Editing a nanobody against the PX domain of human PX domain-containing protein 1

The target was the PX domain of human PX domain-containing protein 1.

Target sequence: MASAVFEGTSLVNMFVRGCWVNGIRRLIVSRRGDEEEFFEIRTEWSDRSVLYLHRSLADLGRLWQRLRDAFPEDRSELAQGPLRQGLVAIKEAHDIETRLNEVEKLLKTIISMPCKYSRSEVVLTFFERSPLDQ

Starting nanobody, numbered sequentially along the chain: EVQLLESGGGEVQPGGSLRLSCAASGFTFSRAWMSWYRQAPGKQREWVSTINAEGGTKYAESVKGRFTISRDNAKNTLYLQMSSLRAEDTAVYYCARLYFLSNPRDPSNYSVWGQGTLVTVKP

Here is the predicted structure of the unmutated complex.
């Protein structure tokens, strides 16, 4: 199972307390040995556990789309909000250090949103360990 | 903007000690992997030491036991304590930020380099 079951696990009252971007890693993503580059994200959860996650720019875009889909009543507000601005800033960054800073800023914005969003299944699943993270 | 500024270089007798400092700005220093490199006259730039975000350290064989890399995240400063210095340690020393978390011996994995500080070990 790629994500924890919130009702049947220790994640029932869990949330993300902090996140930071360490840098970039290249990981093997297929049995053929294909490689992709990922941001390495140090994530600290409310129980003080720490996970090192690997997410791409595409993963960030999918998170934004999934958040809009999960809250259709807020779709327009979410589509015009700071998450879109953050994704644009990351894409437009001219150097790698600026890009890493913008990724970290976007992630910190996400976990600082009102609990309706920041503790939603969509956001928590994004910050959970996945098969790629092992 | 992102900057690294080395200091603490100078002239020293064989067997002497120096402490190099590297002031960092423009990025989250506490999560950054940082390295020292050196370049002796007429030679290629050579990896010296790396410290990761958790404080784990690695050293080139030629300096192991004599040099200690450390960091002070509160001051955004990287250090290199050098002892038992030898003539072959004479070089310009550079600090650098390792953004591609892979082989620290590959200079292309670094996003930012300082201007360097000269260490001269007298005969």
């Amino acid at each position: 199972m790629a994500s924890a079951v919130f009702e049947g696990t220790s994640l029932v009252n869990m949330f993300v307390r902090g996140c930071w971007v360490n840098g970039i890693r290249r990981l093997i993503v297929s049995r053929r040995g294909d490689e992709e580059e990922f941001f390495e994200i140090r994530t600290e959860w409310s129980d003080r556990s720490v996970l090192y996650l690997h997410r791409s720019l595409a993963d960030l875009g999918r998170l934004w789309q999934r958040l809009r889909d999960a809250f259709p009543e807020d779709r327009s507000e979410l589509a015009q909000g700071p998450l879109r601005q953050g994704l644009v800033a990351i894409k437009e960054a001219h150097d790698i250090e600026t890009r890493l800073n913008e990724v970290e800023k976007l992630l910190k914005t996400i976990i600082s949103m009102p609990c309706k969003y920041s503790r939603s299944e969509v956001v928590l699943t994004f910050f959970e360990r996945s098969p790629l993270d092992q | 903007e992102v900057q690294l500024l080395e200091s603490g270089g100078g002239e020293v007798q064989p067997g002497g000690s120096l402490r190099l400092s590297c002031a960092a700005s423009g990025f989250t220093f506490s999560r950054a992997w940082m390295s020292w490199y050196r370049q002796a006259p007429g030679k290629q730039r050579e990896w010296v030491s790396t410290i990761n975000a958790e404080g784990g350290t690695k050293y080139a064989e030629s300096v192991k036991g004599r040099f200690t890399i450390s960091r002070d995240n509160a001051k955004n400063t990287l250090y290199l304590q050098m002892s038992s210095l030898r003539a072959e340690d004479t070089a310009v020393y550079y600090c650098a930020r390792l953004y591609f978390l892979s082989n620290p011996r590959d200079p292309s994995n670094y996003s930012v380099w300082g201007q360097g500080t000269l260490v001269t070990v007298k005969p």

All structures and binding outcomes here came from computed predictions, not measurements.

Carrying Phe100 to Leu in CDR3, the binder was predicted to attach more firmly. Phenylalanine had rested against target Ile24, Arg26 and Glu37. Leucine exchanged Glu37 for Arg25, suggesting that a smaller, flexible side chain fitted this target strand better. This variant became the template, the best design so far and the base for further edits.

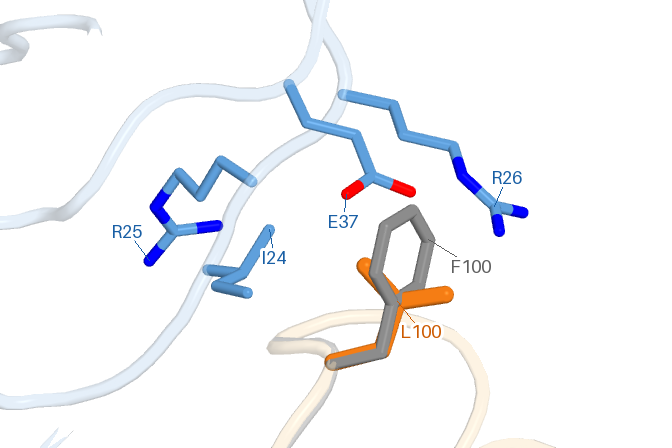
Phe100 to Leu beside target Ile24, Arg25, Arg26 and Glu37, with the old side chain gray, the new one orange and target residues blue. Dashes in these pictures mark polar contacts in a single prediction; a bond that most other predictions lack is treated as absent in the text.

Glu54 to Asp in CDR2, with Tyr99 to Leu and Leu100 to Tyr in CDR3, yielded a binder expected to grip less firmly than the template. Asp54 kept a hydrogen bond to target Tyr52, Leu99 added contact with the target's own Leu100, and Tyr100 left target Arg25 while hydrogen-bonding to Glu37. Binder Val112 lost contact with target Glu97. No single edit could be blamed, and all were dropped.

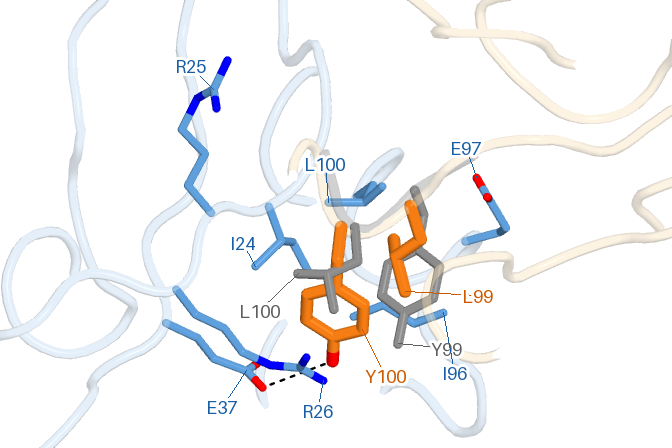
Tyr99 to Leu and Leu100 to Tyr near target Ile24, Arg26, Glu37, Ile96 and Leu100.

According to the model, Thr28 to Tyr in CDR1, together with Glu54 to Ile and Leu101 to Met in CDR3, likely diminished binding greatly. Methionine preserved leucine's contacts, but Tyr28 and Ile54 gave up hydrogen bonds to target Glu104 and Tyr52. Binder Gly26 also lost its backbone bond to target Asn101, and binder Val112 its contact with Glu97. Tyr28's packing against Asn101 and Glu104 apparently could not compensate, and the template stood.

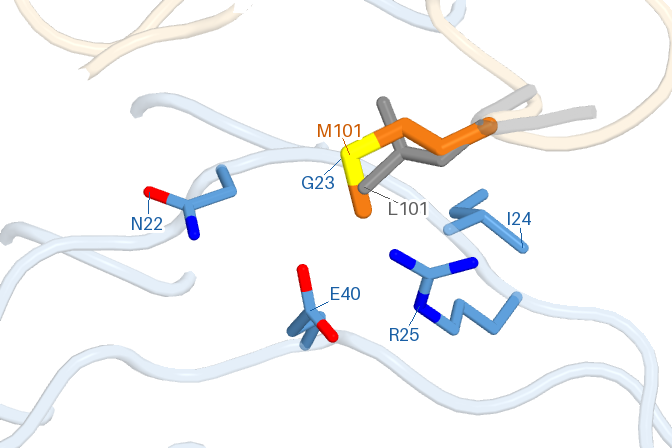
Leu101 to Met among target Asn22, Gly23, Ile24, Arg25 and Glu40.

For predicted binding, Leu101 to Gly was very harmful. Leucine had nestled against target Asn22, Gly23, Arg25 and Glu40 while its backbone hydrogen-bonded to Ile24 and Arg25. With glycine, the binder could not be placed reliably, probably because it had lost an anchoring side chain and gained flexibility. Leucine stayed.

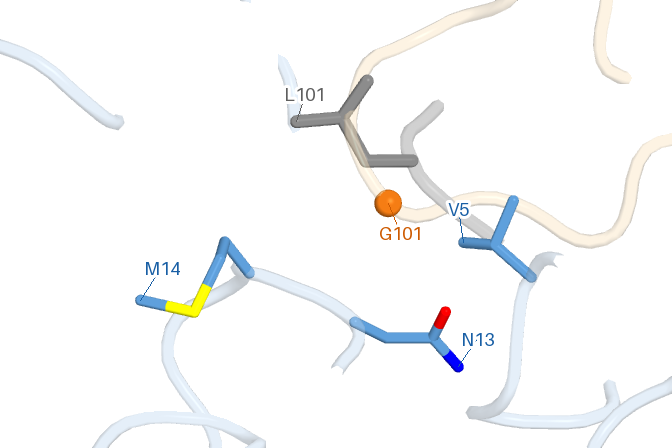
Leu101 to Gly, with the old binder overlaid on the new pose near target Val5, Asn13 and Met14.

With Leu100 to Asp, the binder was expected to attach about as firmly as before. Aspartate still touched target Ile24 and replaced packing against Arg25 and Arg26 with a salt bridge to Arg26. However, hydrogen bonds from binder Gly26, Arg97 and Leu101 to target Asn101, Asn22 and Arg25, respectively, disappeared. Gains and losses may have cancelled, and the edit was not kept.

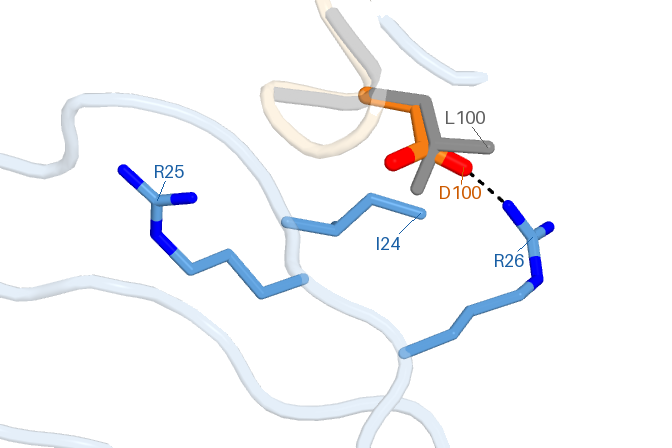
Leu100 to Asp beside target Ile24, Arg25 and Arg26.

Leu101 to Pro produced a variant with a far weaker modelled grip than the template, and no dependable binding position. Proline lacks the amide hydrogen used in strand pairing and restricts the backbone, so it plausibly disrupted both the pairing with target Ile24 and the surrounding packing. It was discarded.

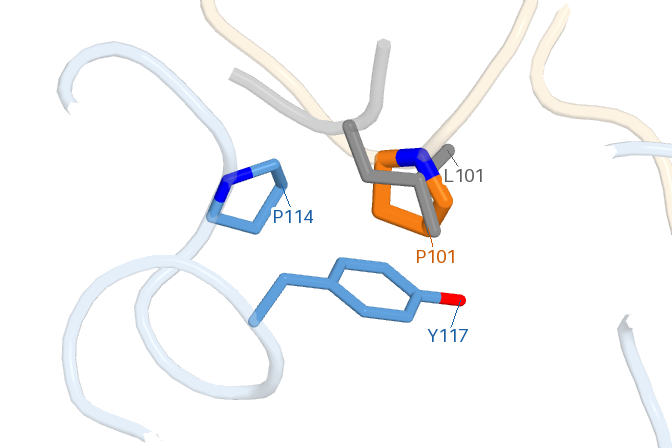
Leu101 to Pro, with the old binder overlaid on the new pose near target Pro114 and Tyr117.

The model indicated that Trp33 to Pro in CDR1, combined with Tyr99 to Phe and Leu101 to Gly, likely reduced binding sharply. Trp33 had only grazed target Arg25, whereas Tyr99 had lain against Ile24 and Ile96. No trustworthy complex emerged, and the variant was set aside. Because Gly101 had done similar damage alone, this said little about the other edits.

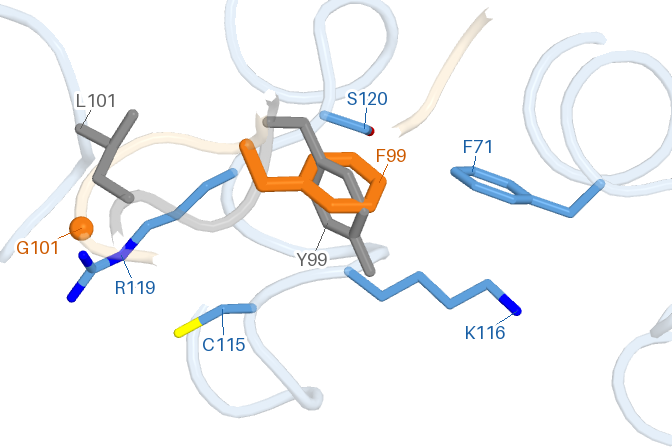
Tyr99 to Phe and Leu101 to Gly, with the old binder overlaid on the new pose near target Phe71, Cys115, Lys116 and Arg119.

For computed binding, the CDR2 combination of Ala53 to Ser, Glu54 to Asp and Lys58 to Glu was beneficial. Ser53 brushed target Asn22, where alanine had made no steady contact, and the shorter Asp54 retained the hydrogen bond to Tyr52. Position 58 reversed its charge but had no lasting target contact in either form. These small contact changes did not explain the gain. All three edits entered the template.

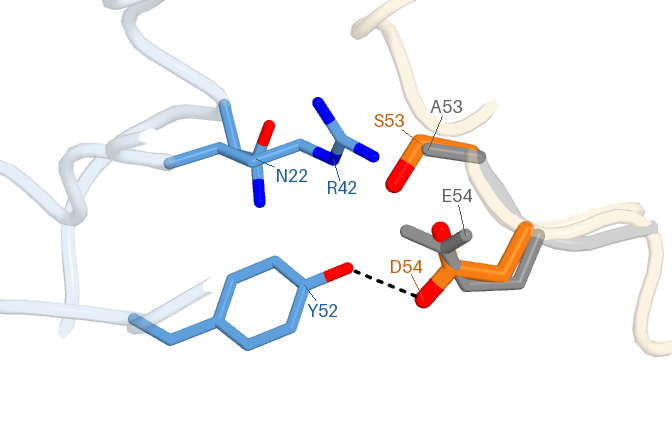
Glu54 to Asp and Ala53 to Ser near target Asn22, Arg42 and Tyr52.

Bearing Leu100 to Val, the binder was predicted to hold on with roughly equal firmness. The shorter valine kept target Ile24 but no longer reached Arg25 or Arg26, and binder Val112 lost target Glu97. A new hydrogen bond from binder Tyr99 to target Arg26 may have made up the difference. The template kept leucine.

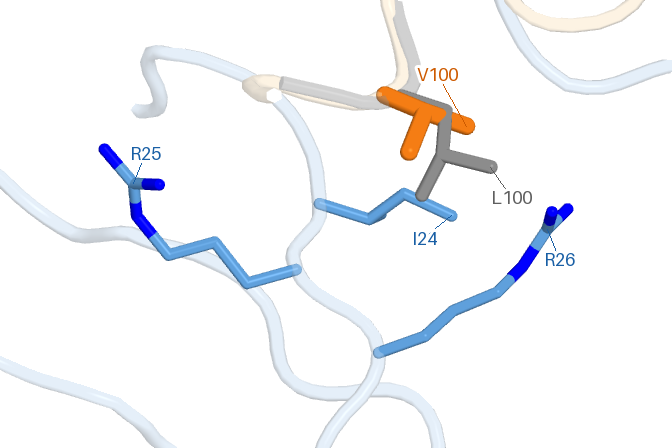
Leu100 to Val beside target Ile24, Arg25 and Arg26.

Leu100 to Gly gave a binder computed to grip far less firmly than the template, with no convincing placement on the target. Every other residue tried here had touched target Ile24. Removing the side chain probably sacrificed that contact and loosened the loop between binder Tyr99 and Leu101. Glycine was rejected.

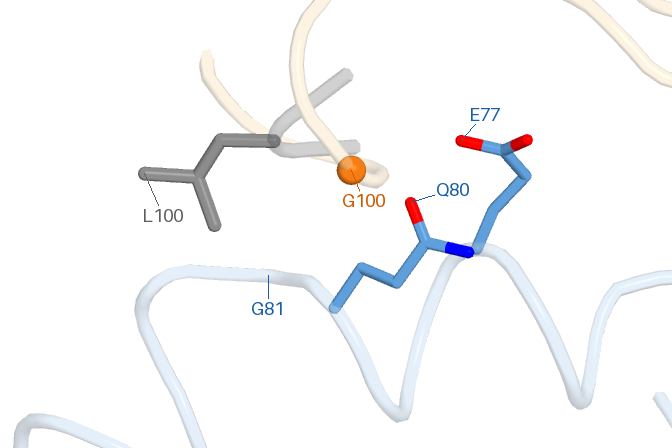
Leu100 to Gly, with the old binder overlaid on the new pose near target Glu77, Gln80 and Gly81.

Judging by the model, Ser53 to Ala likely had no appreciable effect on binding. Both residues only skimmed target Asn22, so the serine hydroxyl seemed to have contributed little to the earlier CDR2 gain. Ser53 remained in the template.

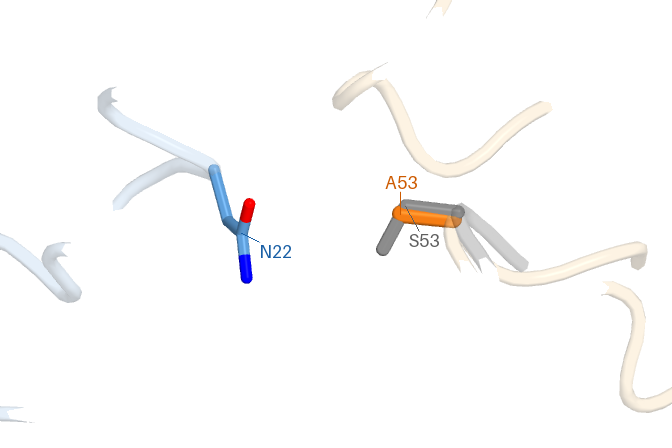
Ser53 to Ala beside target Asn22.

For expected binding, Tyr99 to Leu was severely detrimental. Tyrosine had spanned target Ile24 on a strand and Ile96 on a helix, while pairing its backbone with Ile24. With leucine, the complex became uncertain, and the edit was dropped. Leu99 had kept those contacts in the earlier combined variant, which also fared worse, so the aromatic side chain seemed to support this arrangement without being strictly required for it.

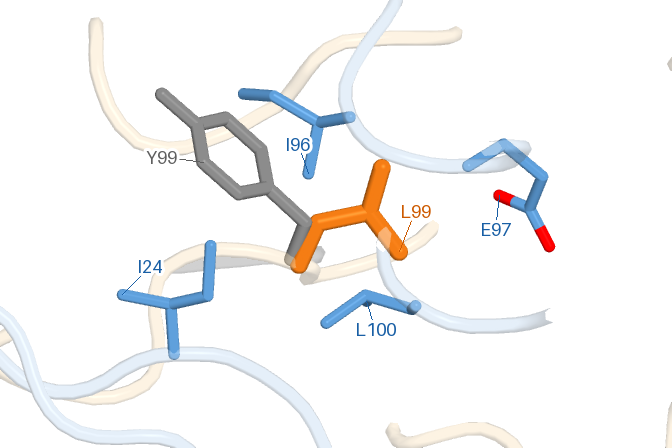
Tyr99 to Leu near target Ile24, Ile96, Glu97 and Leu100.

Carrying Glu58 to Lys, the binder was predicted to attach less firmly. Neither residue touched the target steadily, and binder Thr28 even gained packing against target Glu104, so contacts did not account for the decline. This reversal suggested that Glu58 had contributed to the CDR2 gain, perhaps through longer-range electrostatics. Glutamate stayed.

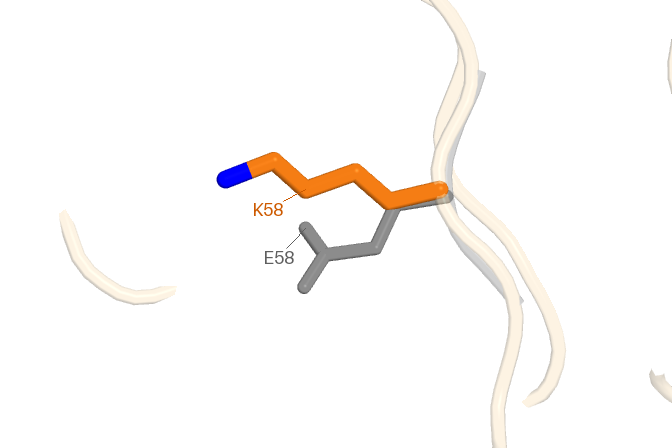
Glu58 to Lys, with no target residue close enough to be drawn.

Ser102 to Asn in CDR3 yielded a binder modelled to grip more firmly than the template. Serine had made no consistent contact, whereas the longer asparagine lay against target Arg26 and hydrogen-bonded to its backbone. Extending the interface along this strand apparently outweighed the loss of binder Leu101's backbone bond to target Arg25. Asn102 joined the template.

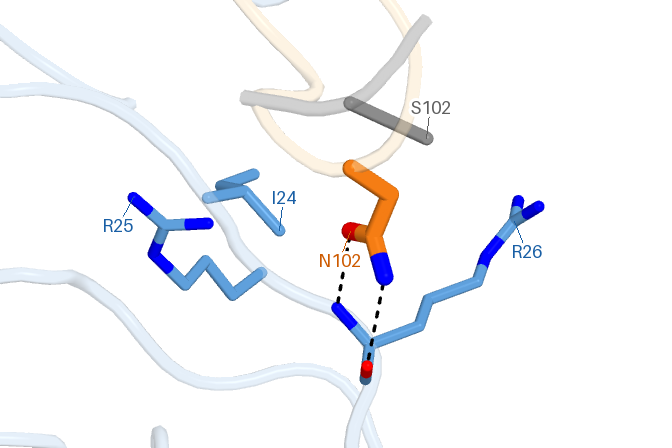
Ser102 to Asn beside target Ile24, Arg25 and Arg26.

By the model's account, Asn102 to Asp likely weakened binding. Aspartate kept the bond to the backbone of target Arg26 but lost the packing against it and formed no salt bridge, despite their opposite charges. Binder Arg31 also lost its packing against target Arg42. The neutral amide seemed the better fit and was retained.

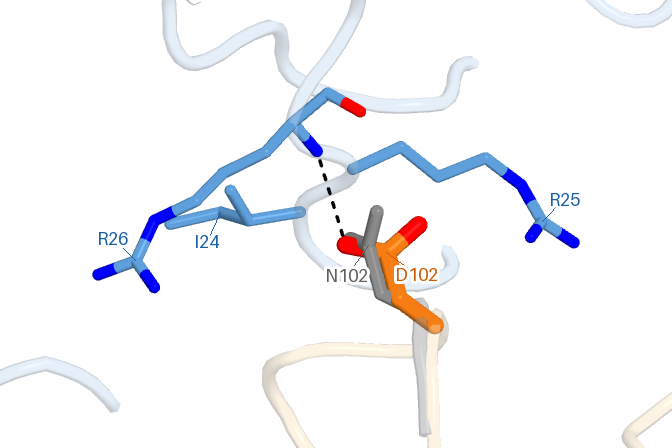
Asn102 to Asp beside target Ile24, Arg25 and Arg26.

The best design overall carried Ala53 to Ser, Glu54 to Asp, Lys58 to Glu, Phe100 to Leu and Ser102 to Asn. It was predicted to bind far better than the starting nanobody, with a confidently modelled interface.

Final sequence: EVQLLESGGGEVQPGGSLRLSCAASGFTFSRAWMSWYRQAPGKQREWVSTINSDGGTEYAESVKGRFTISRDNAKNTLYLQMSSLRAEDTAVYYCARLYLLNNPRDPSNYSVWGQGTLVTVKP

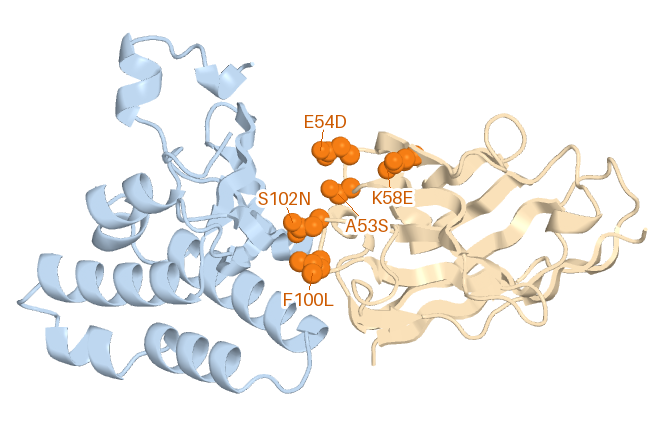
The final complex, with the target pale blue, the binder pale orange and side chains that differ from the start as orange spheres.

The predictions favored a binder whose CDR3 ran along the target strand from Asn22 to Arg26, with the backbones of positions 99 and 101 paired to target Ile24. They preferred tyrosine at 99, reaching target Ile96, and leucine at 101. Position 100 suited a modest side chain: leucine beat phenylalanine, and valine or aspartate did about as well as leucine. At 102, neutral asparagine outperformed serine and aspartate.

Around that core, the favored design kept hydrogen bonds from binder Thr28 to target Glu104 and from an acidic residue at 54 to target Tyr52. Glutamate was preferred to lysine at binder position 58, while 53 accepted alanine or serine. Binder Arg31 lay against target Trp20 and binder Arg97 formed a salt bridge with target Glu97, although neither was varied. The predictions argued most clearly against glycine at binder position 100 or 101, proline at 101 and leucine at 99.